Interviewer: What chemical problem does this site on bacterial dihydrofolate reductase pose for an antibody Fv?

Designer: It mixes charges. An acid-rich loop and an acidic strand residue share the surface with basic side chains, a few greasy ones and exposed backbone, so a charge that suits one patch may be repelled by the next. All the structures and binding outcomes here come from computation, not experiment.

Interviewer: The target sequence is: MEIIIIAAIARNRIIGRDGKMPWHIPEELRLFKKTTMGHPLIMGRKTFESFPGPLPGRRHIVLSRNPDYMPRGGEYAASLAAALDLCEEGEKAFIIGGSQIFKQGLAVATGMILTLIHRDAEGDVTFPEFSEQEFIETGRKAYPDCSEPFTVITYRRNTARVET

The starting Fv is: VH: QVQLKQSGPGLVQPSQSLSITCTVSGFSLTKYGVHWVRQSPGKGLEWLGVIYKGGKTRYNTPFTSRLSINKDNSKSQVFFKMNSLQSNDTAIYYCARRGDGGGWIFEYWGQGTLVTVSA VL: DILLTQSPVILSVSPGERVSFSCRASQSLDFVVHWYQQRTNGSPRLLIKYADELLDGIPSRFSGSGSGTDFTLSINSVESEDIADYYCQQSYPNLITFGAGTKLELK

Here is the predicted structure of the unmutated complex.
Amino acid sequence: MEIIIIAAIARNRIIGRDGKMPWHIPEELRLFKKTTMGHPLIMGRKTFESFPGPLPGRRHIVLSRNPDYMPRGGEYAASLAAALDLCEEGEKAFIIGGSQIFKQGLAVATGMILTLIHRDAEGDVTFPEFSEQEFIETGRKAYPDCSEPFTVITYRRNTARVET
Amino acid sequence: QVQLKQSGPGLVQPSQSLSITCTVSGFSLTKYGVHWVRQSPGKGLEWLGVIYKGGKTRYNTPFTSRLSINKDNSKSQVFFKMNSLQSNDTAIYYCARRGDGGGWIFEYWGQGTLVTVSA
Amino acid sequence: DILLTQSPVILSVSPGERVSFSCRASQSLDFVVHWYQQRTNGSPRLLIKYADELLDGIPSRFSGSGSGTDFTLSINSVESEDIADYYCQQSYPNLITFGAGTKLELK
């Protein structure tokens, strides 16, 4: 099963301010939709509640410590491990935030798709630090002619050797 | 090759229970969930629920009080039970699995089990 | 809930004719609509996923199109084996609904 972190990050690593993205880039949102369509999305409660409604064609698996939380149009999970159990062989499980969910996701992700926005942003929520020895860049594409320029960087986890 | 094979048809008296066994081959129940869909003259195709690979279930809201789905991974069997049947529960009941891509799109279907609830 | 309205209820055509099946959604589904064929006494058979992606083994006379709220399944030259009911399906988050179907019959 592929477990993929997908996020948009400012140059200063800001991903949000009080549950909102500090930018609006329609071209990036369209790319996110195209990349994730048909696949389950794993997220924290704040990220889920930031949407005006559930995203079409994708399952929403929402992490919360509150066992009574009932995500309208989504599926509840008590932990990241429980959320992954709702995903199947051959699926791509996309981890889409927020910051605490990304931090947990870095331990299990098989890859990442990070959109780098070429400016600093104001905010107090950052993308967690990760090792470029643990995650190896596999591709890079610049989008210089959009409403704001951005670059999409793809990574895979550096796999450990298989013992016989 | 993926196959789902269902136990045979039933005549059920009103208020009694329906049980269907779906035996799967060509894939593991530890890696894929199994969905249930029925087809009736009054309501057409209706999604009833799913048992996930880990054994958790989710049921369509109208059926939550009377539907129970369980499985035995070692026997490759999924057990569908619905209680308190009435005449409008007369339908063909299917187990189904999604395809290998993304999304809940049912590429593989059982042969169906006709269930008739006597008037 | 998302309502899928299929029209017409019955299509009657001669062999070799082109036919189209309509599926209209109560809200935008982007391109997330799937099509099934069901022959008499048969299980549903997936034909098209994501509006226009034909499954392996489905004859090339079948095609799909549409986006938003309006979706179309087409057969460019109907054959006798195409006599069946045809259903559209959507997969909104955690909820699956089907259209009521269109019956294809030969004149």

How do they meet?

Designer: Numbering runs sequentially along each chain. Binder residues carry VH or VL, and the rest are the target's. VH grips the stretch from D85 to E91 and also reaches E75 and R59, while VL lies against K33, M37, P54 and G57. Each mutant is compared with the working design, the best so far.

Interviewer: What happens to binding with VH R98→H and VH W104→D?

Designer: It probably deteriorates sharply. In CDR-H3, VH R98 forms salt bridges with E88 and E91, and VH W104 rests against R59. The mutant has no reliable pose. Histidine is shorter and mostly neutral, and aspartate lacks a broad ring, so either could be responsible.

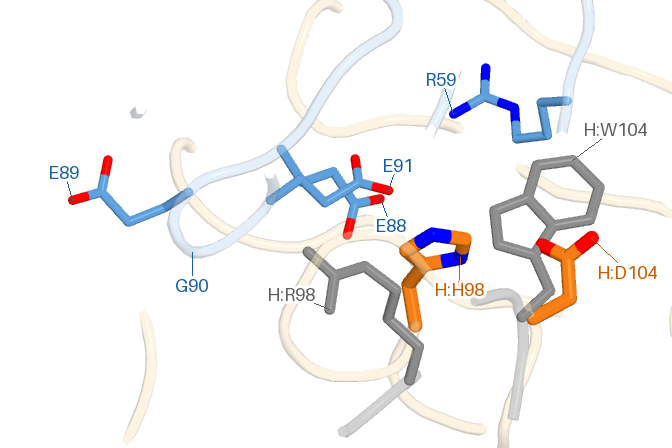
VH R98→H and VH W104→D, overlaid on the earlier pose near target R59 and E88 to E91, with old side chains gray, new ones orange and target residues blue. The close-ups each come from a single predicted structure, whose polar contacts are dashed; the text goes by what most predictions agree on, which may be fewer bonds.

Interviewer: Does VH G54→D make it a weaker binder?

Designer: Yes, much weaker, by prediction. This CDR-H2 position only grazes D85 before and after, but nearby VH K56 loses its contact with L86 and its hydrogen bond to the Y76 backbone. Acid beside acid may be unfavorable, or the loop may need glycine's flexibility.

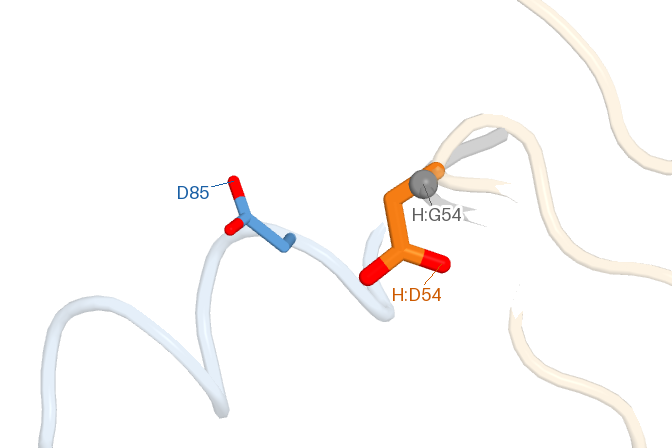
VH G54→D beside target D85.

Interviewer: In which direction do VH Y32→R and VL F31→L push binding?

Designer: Upward, in the prediction, and this becomes the working design. In CDR-H1, tyrosine lies against E89, whereas arginine forms a salt bridge with E88 and a hydrogen bond to the E89 backbone. VL L31 gives up the phenylalanine's contact with M37, and VH K53 no longer leans on C87. A positive charge plausibly suits the acidic loop, though this pair alone cannot assign credit.

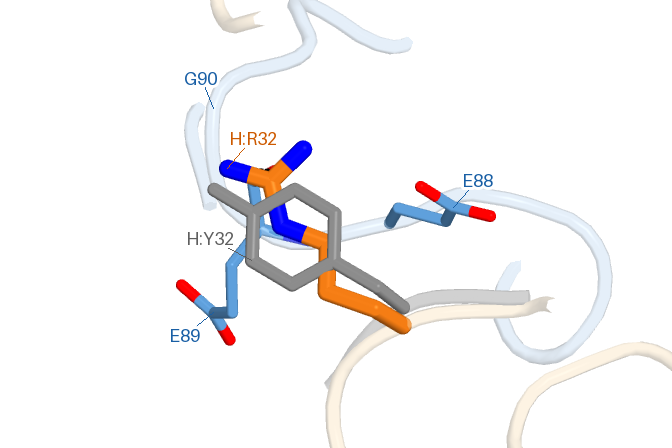
VH Y32→R beside target E88, E89 and G90.

Interviewer: Does VH W104→Y leave the target bound more firmly than the working design does?

Designer: No, far less firmly, as modelled. Tryptophan lies against R59, and with tyrosine no dependable pose emerges. I infer that the larger ring system matters, either as a surface for the arginine or as support for CDR-H3.

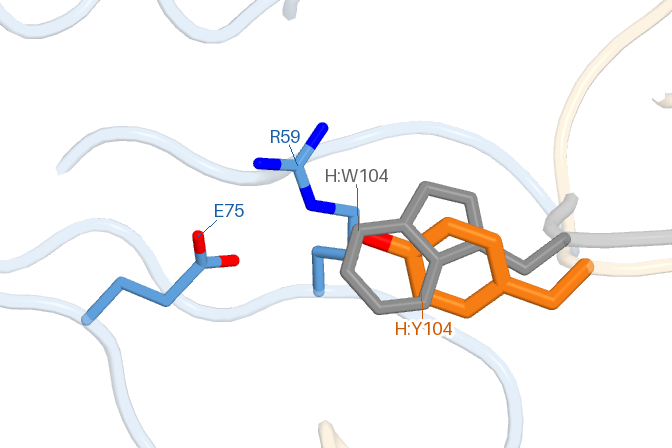
VH W104→Y near target R59 and E75.

Interviewer: What becomes of binding with VH R58→Y and VL I96→P?

Designer: It probably falls steeply. VH R58 in CDR-H2 makes a salt bridge with E75, which tyrosine merely brushes. VL position 96 has no lasting target contact either way. VH R98 also loses packing against E91 and comes near the like-charged R59. The missing salt bridge is my suspect.

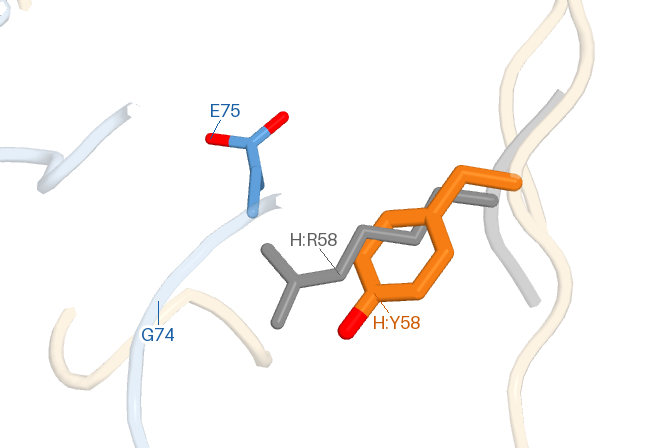
VH R58→Y beside target G74 and E75.

Interviewer: Is the binder weaker with VH R58→Y and VL S91→T?

Designer: Yes, it is predicted to be far weaker. Here tyrosine does sit against E75, but cannot pair with its charge, and VL position 91 stays clear of the target. VH K53 regains packing on C87 and VH G102 makes a backbone hydrogen bond with G38, while VH R98 again nears R59. The shared mutation suggests that E75 needs a positive partner.

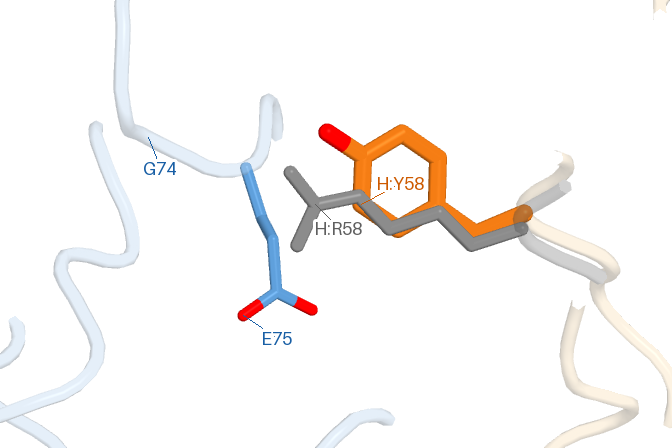
VH R58→Y in this mutant, with target G74 and E75.

Interviewer: Which way do VH R32→Q and VL P93→E move binding?

Designer: Far downward, by computation. Glutamine keeps the hydrogen bond to the E89 backbone but loses the salt bridge with E88. VL E93 touches P54 as the proline does. VH R98 gains a hydrogen bond to the E89 backbone, and VL D30 packs less against K33. Removing a positive charge and adding a negative one could both hurt at this largely acidic site.

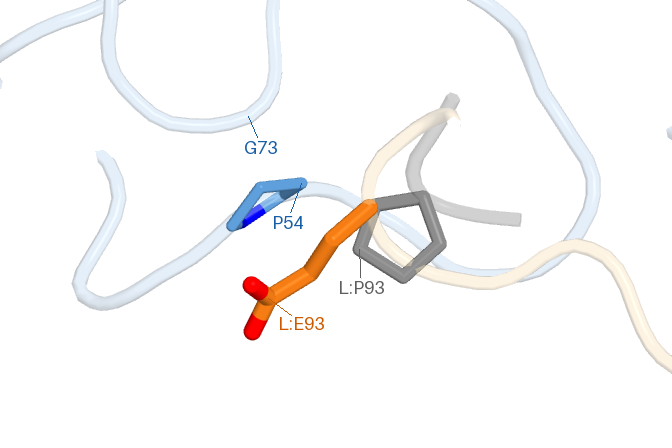
VL P93→E near target P54 and G73.

Interviewer: Is the target held more firmly with VL S91→T and VL I96→P?

Designer: Yes, more firmly, in the model, so both enter the working design. Neither original CDR-L3 residue makes steady contact. Afterward, threonine just skims G57, proline stays away, and VH K53 settles against C87. These contacts explain little, though the loop may be better shaped. Since the two help together, VH R58→Y looks the likelier cause of the earlier losses.

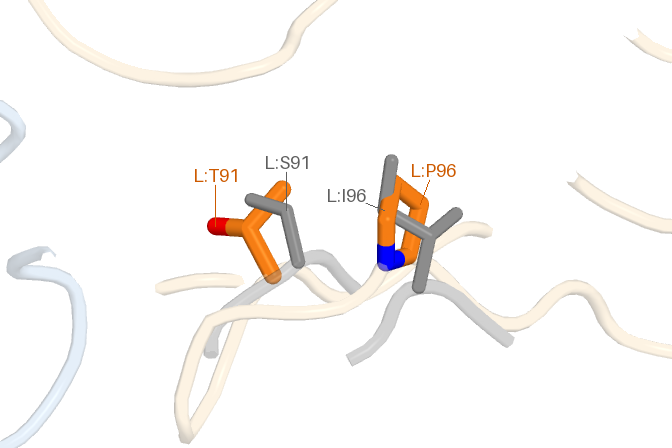
VL S91→T and VL I96→P, with no target residue close enough to be drawn.

Interviewer: What does VH Y52→L do to binding?

Designer: It probably deteriorates badly. This CDR-H2 tyrosine hydrogen-bonds with R59 and E75 and lies against L86. With leucine, no trustworthy pose is found. Leucine is greasy but has neither ring nor hydroxyl, so it presumably cannot serve these polar and nonpolar neighbors at once.

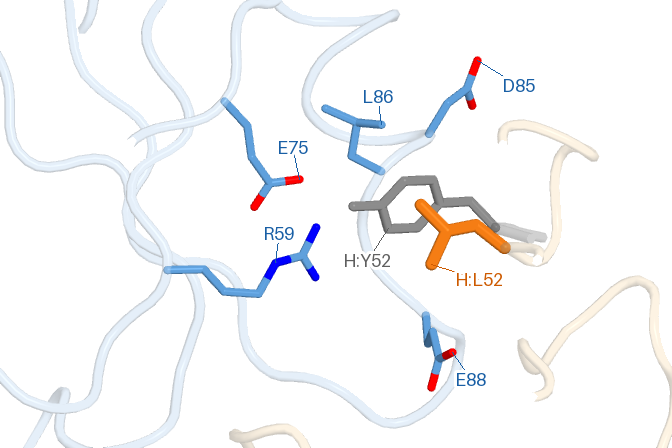
VH Y52→L among target R59, E75, D85, L86 and E88.

Interviewer: Does the reversion VH R32→Y weaken the binder?

Designer: Yes, predicted binding is weaker. Tyrosine keeps the packing and backbone hydrogen bond at E89, but the salt bridge with E88 disappears. VH R98 loses its salt bridge with E91 and gains a hydrogen bond to the E89 backbone. This single mutation shows that arginine contributes, probably through its charge.

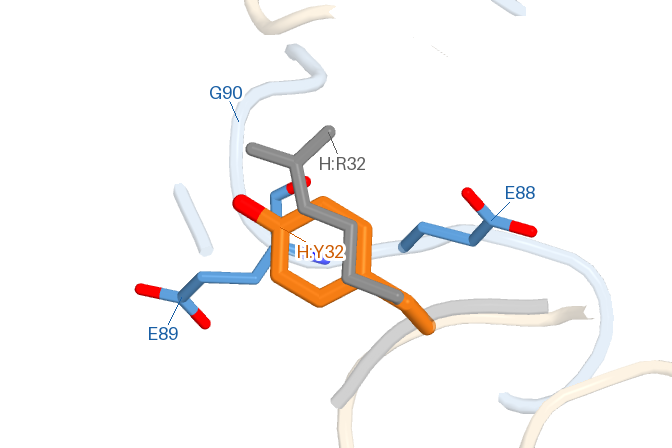
VH R32→Y beside target E88, E89 and G90.

Interviewer: Where do VH R32→T and VH D100→A take binding?

Designer: Downward, the prediction says. Threonine touches E88 but loses arginine's salt bridge there and its hold on E89. In CDR-H3, VH D100 only grazes G90, and alanine makes no steady contact. The result fits a need for positive charge at VH position 32, though alanine's share is unknown.

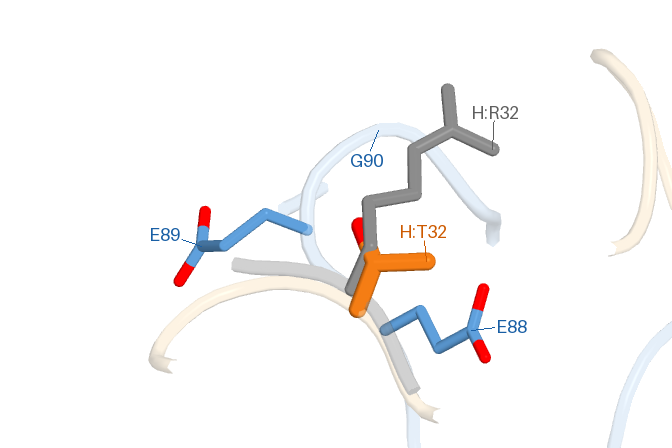
VH R32→T beside target E88, E89 and G90.

Interviewer: Do VL D30→N and VL T91→V give a firmer hold?

Designer: No, the expected hold is much looser. VL D30 in CDR-L1 forms a salt bridge with K33 and touches P56. Asparagine stays against K33, but with a hydrogen bond instead, and leaves P56. Valine skims G57 just as threonine does. New contacts of VL L29 with P56, VL Y92 with P54 and VL P93 with G73 do not compensate. I suspect the lost charge, but valine may contribute.

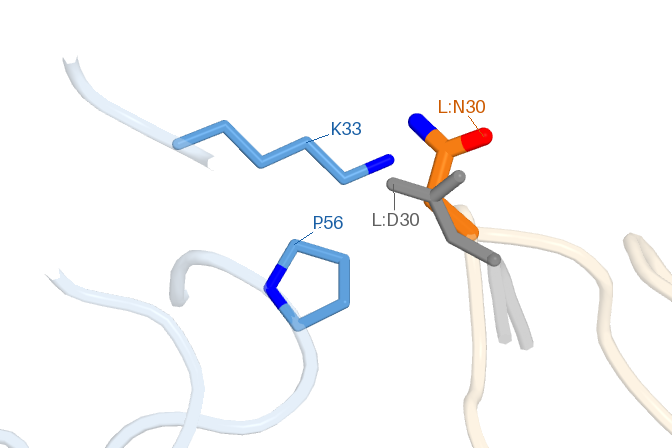
VL D30→N near target K33 and P56.

Interviewer: How does binding respond to VL P93→G?

Designer: It probably improves, and the working design takes the glycine. Proline's contact with P54 vanishes, VL D30 loses packing on K33 and P56 while keeping its salt bridge, and VH R32 switches its salt bridge from E88 to E89. The contacts don't explain the gain. A more flexible CDR-L3 may let the Fv settle differently.

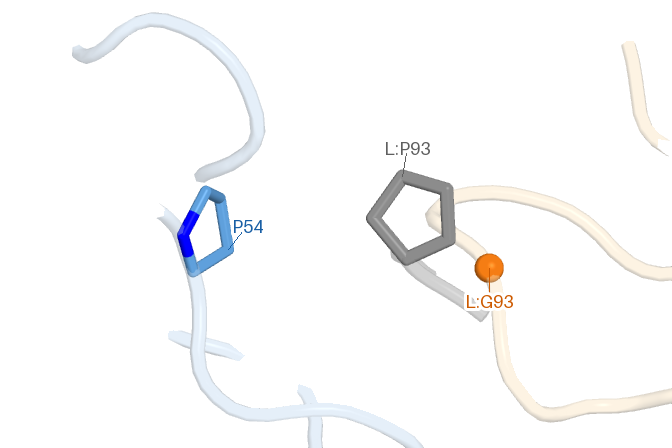
VL P93→G near target P54.

Interviewer: Do VH Y52→V and VH K53→E make a weaker binder?

Designer: Yes, far weaker, as computed. Tyrosine engages R59, E75 and L86, while lysine lies along D85 and C87 and hydrogen-bonds to the C87 backbone. The mutant yields no credible pose. Valine, like leucine, lacks the ring and hydroxyl, and glutamate would face an acidic stretch, so either could suffice.

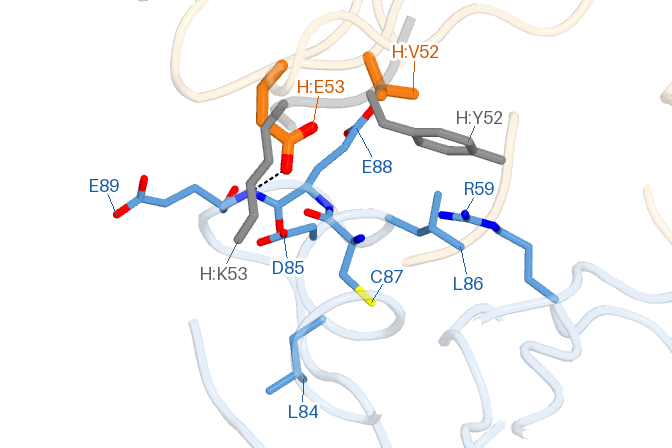
VH Y52→V and VH K53→E near target R59 and L84 to E89.

Interviewer: Which design is best overall?

Designer: The one carrying VH Y32→R with VL F31→L, VL S91→T, VL P93→G and VL I96→P. It is predicted to bind far better than the start, with a confidently modelled interface.

Its sequence is: VH: QVQLKQSGPGLVQPSQSLSITCTVSGFSLTKRGVHWVRQSPGKGLEWLGVIYKGGKTRYNTPFTSRLSINKDNSKSQVFFKMNSLQSNDTAIYYCARRGDGGGWIFEYWGQGTLVTVSA VL: DILLTQSPVILSVSPGERVSFSCRASQSLDLVVHWYQQRTNGSPRLLIKYADELLDGIPSRFSGSGSGTDFTLSINSVESEDIADYYCQQTYGNLPTFGAGTKLELK

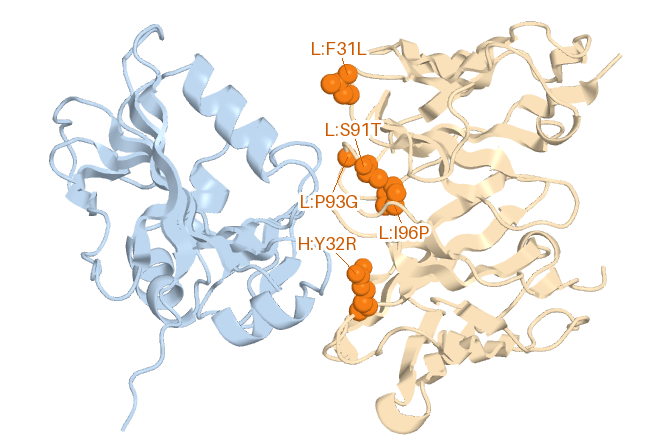
The whole final complex, with the target pale blue, the binder pale orange and side chains that differ from the start as orange spheres.

Interviewer: So what does this target want from a binder?

Designer: The predictions favor long, positive side chains facing its acids: VH R32 and VH R98 at E88, E89 and E91, VH R58 at E75, and probably VH K53 beside D85. Around R59 they favor particular aromatics, VH Y52 with its hydroxyl and VH W104 with its large ring. K33 appears to want an acid, supplied by VL D30. CDR-L3 does best with glycine at VL 93 and the threonine and proline pair at VL 91 and 96, perhaps for loop shape. The predictions argue against neutralizing the salt bridges, shrinking those aromatics or placing acids in CDR-H2 near D85.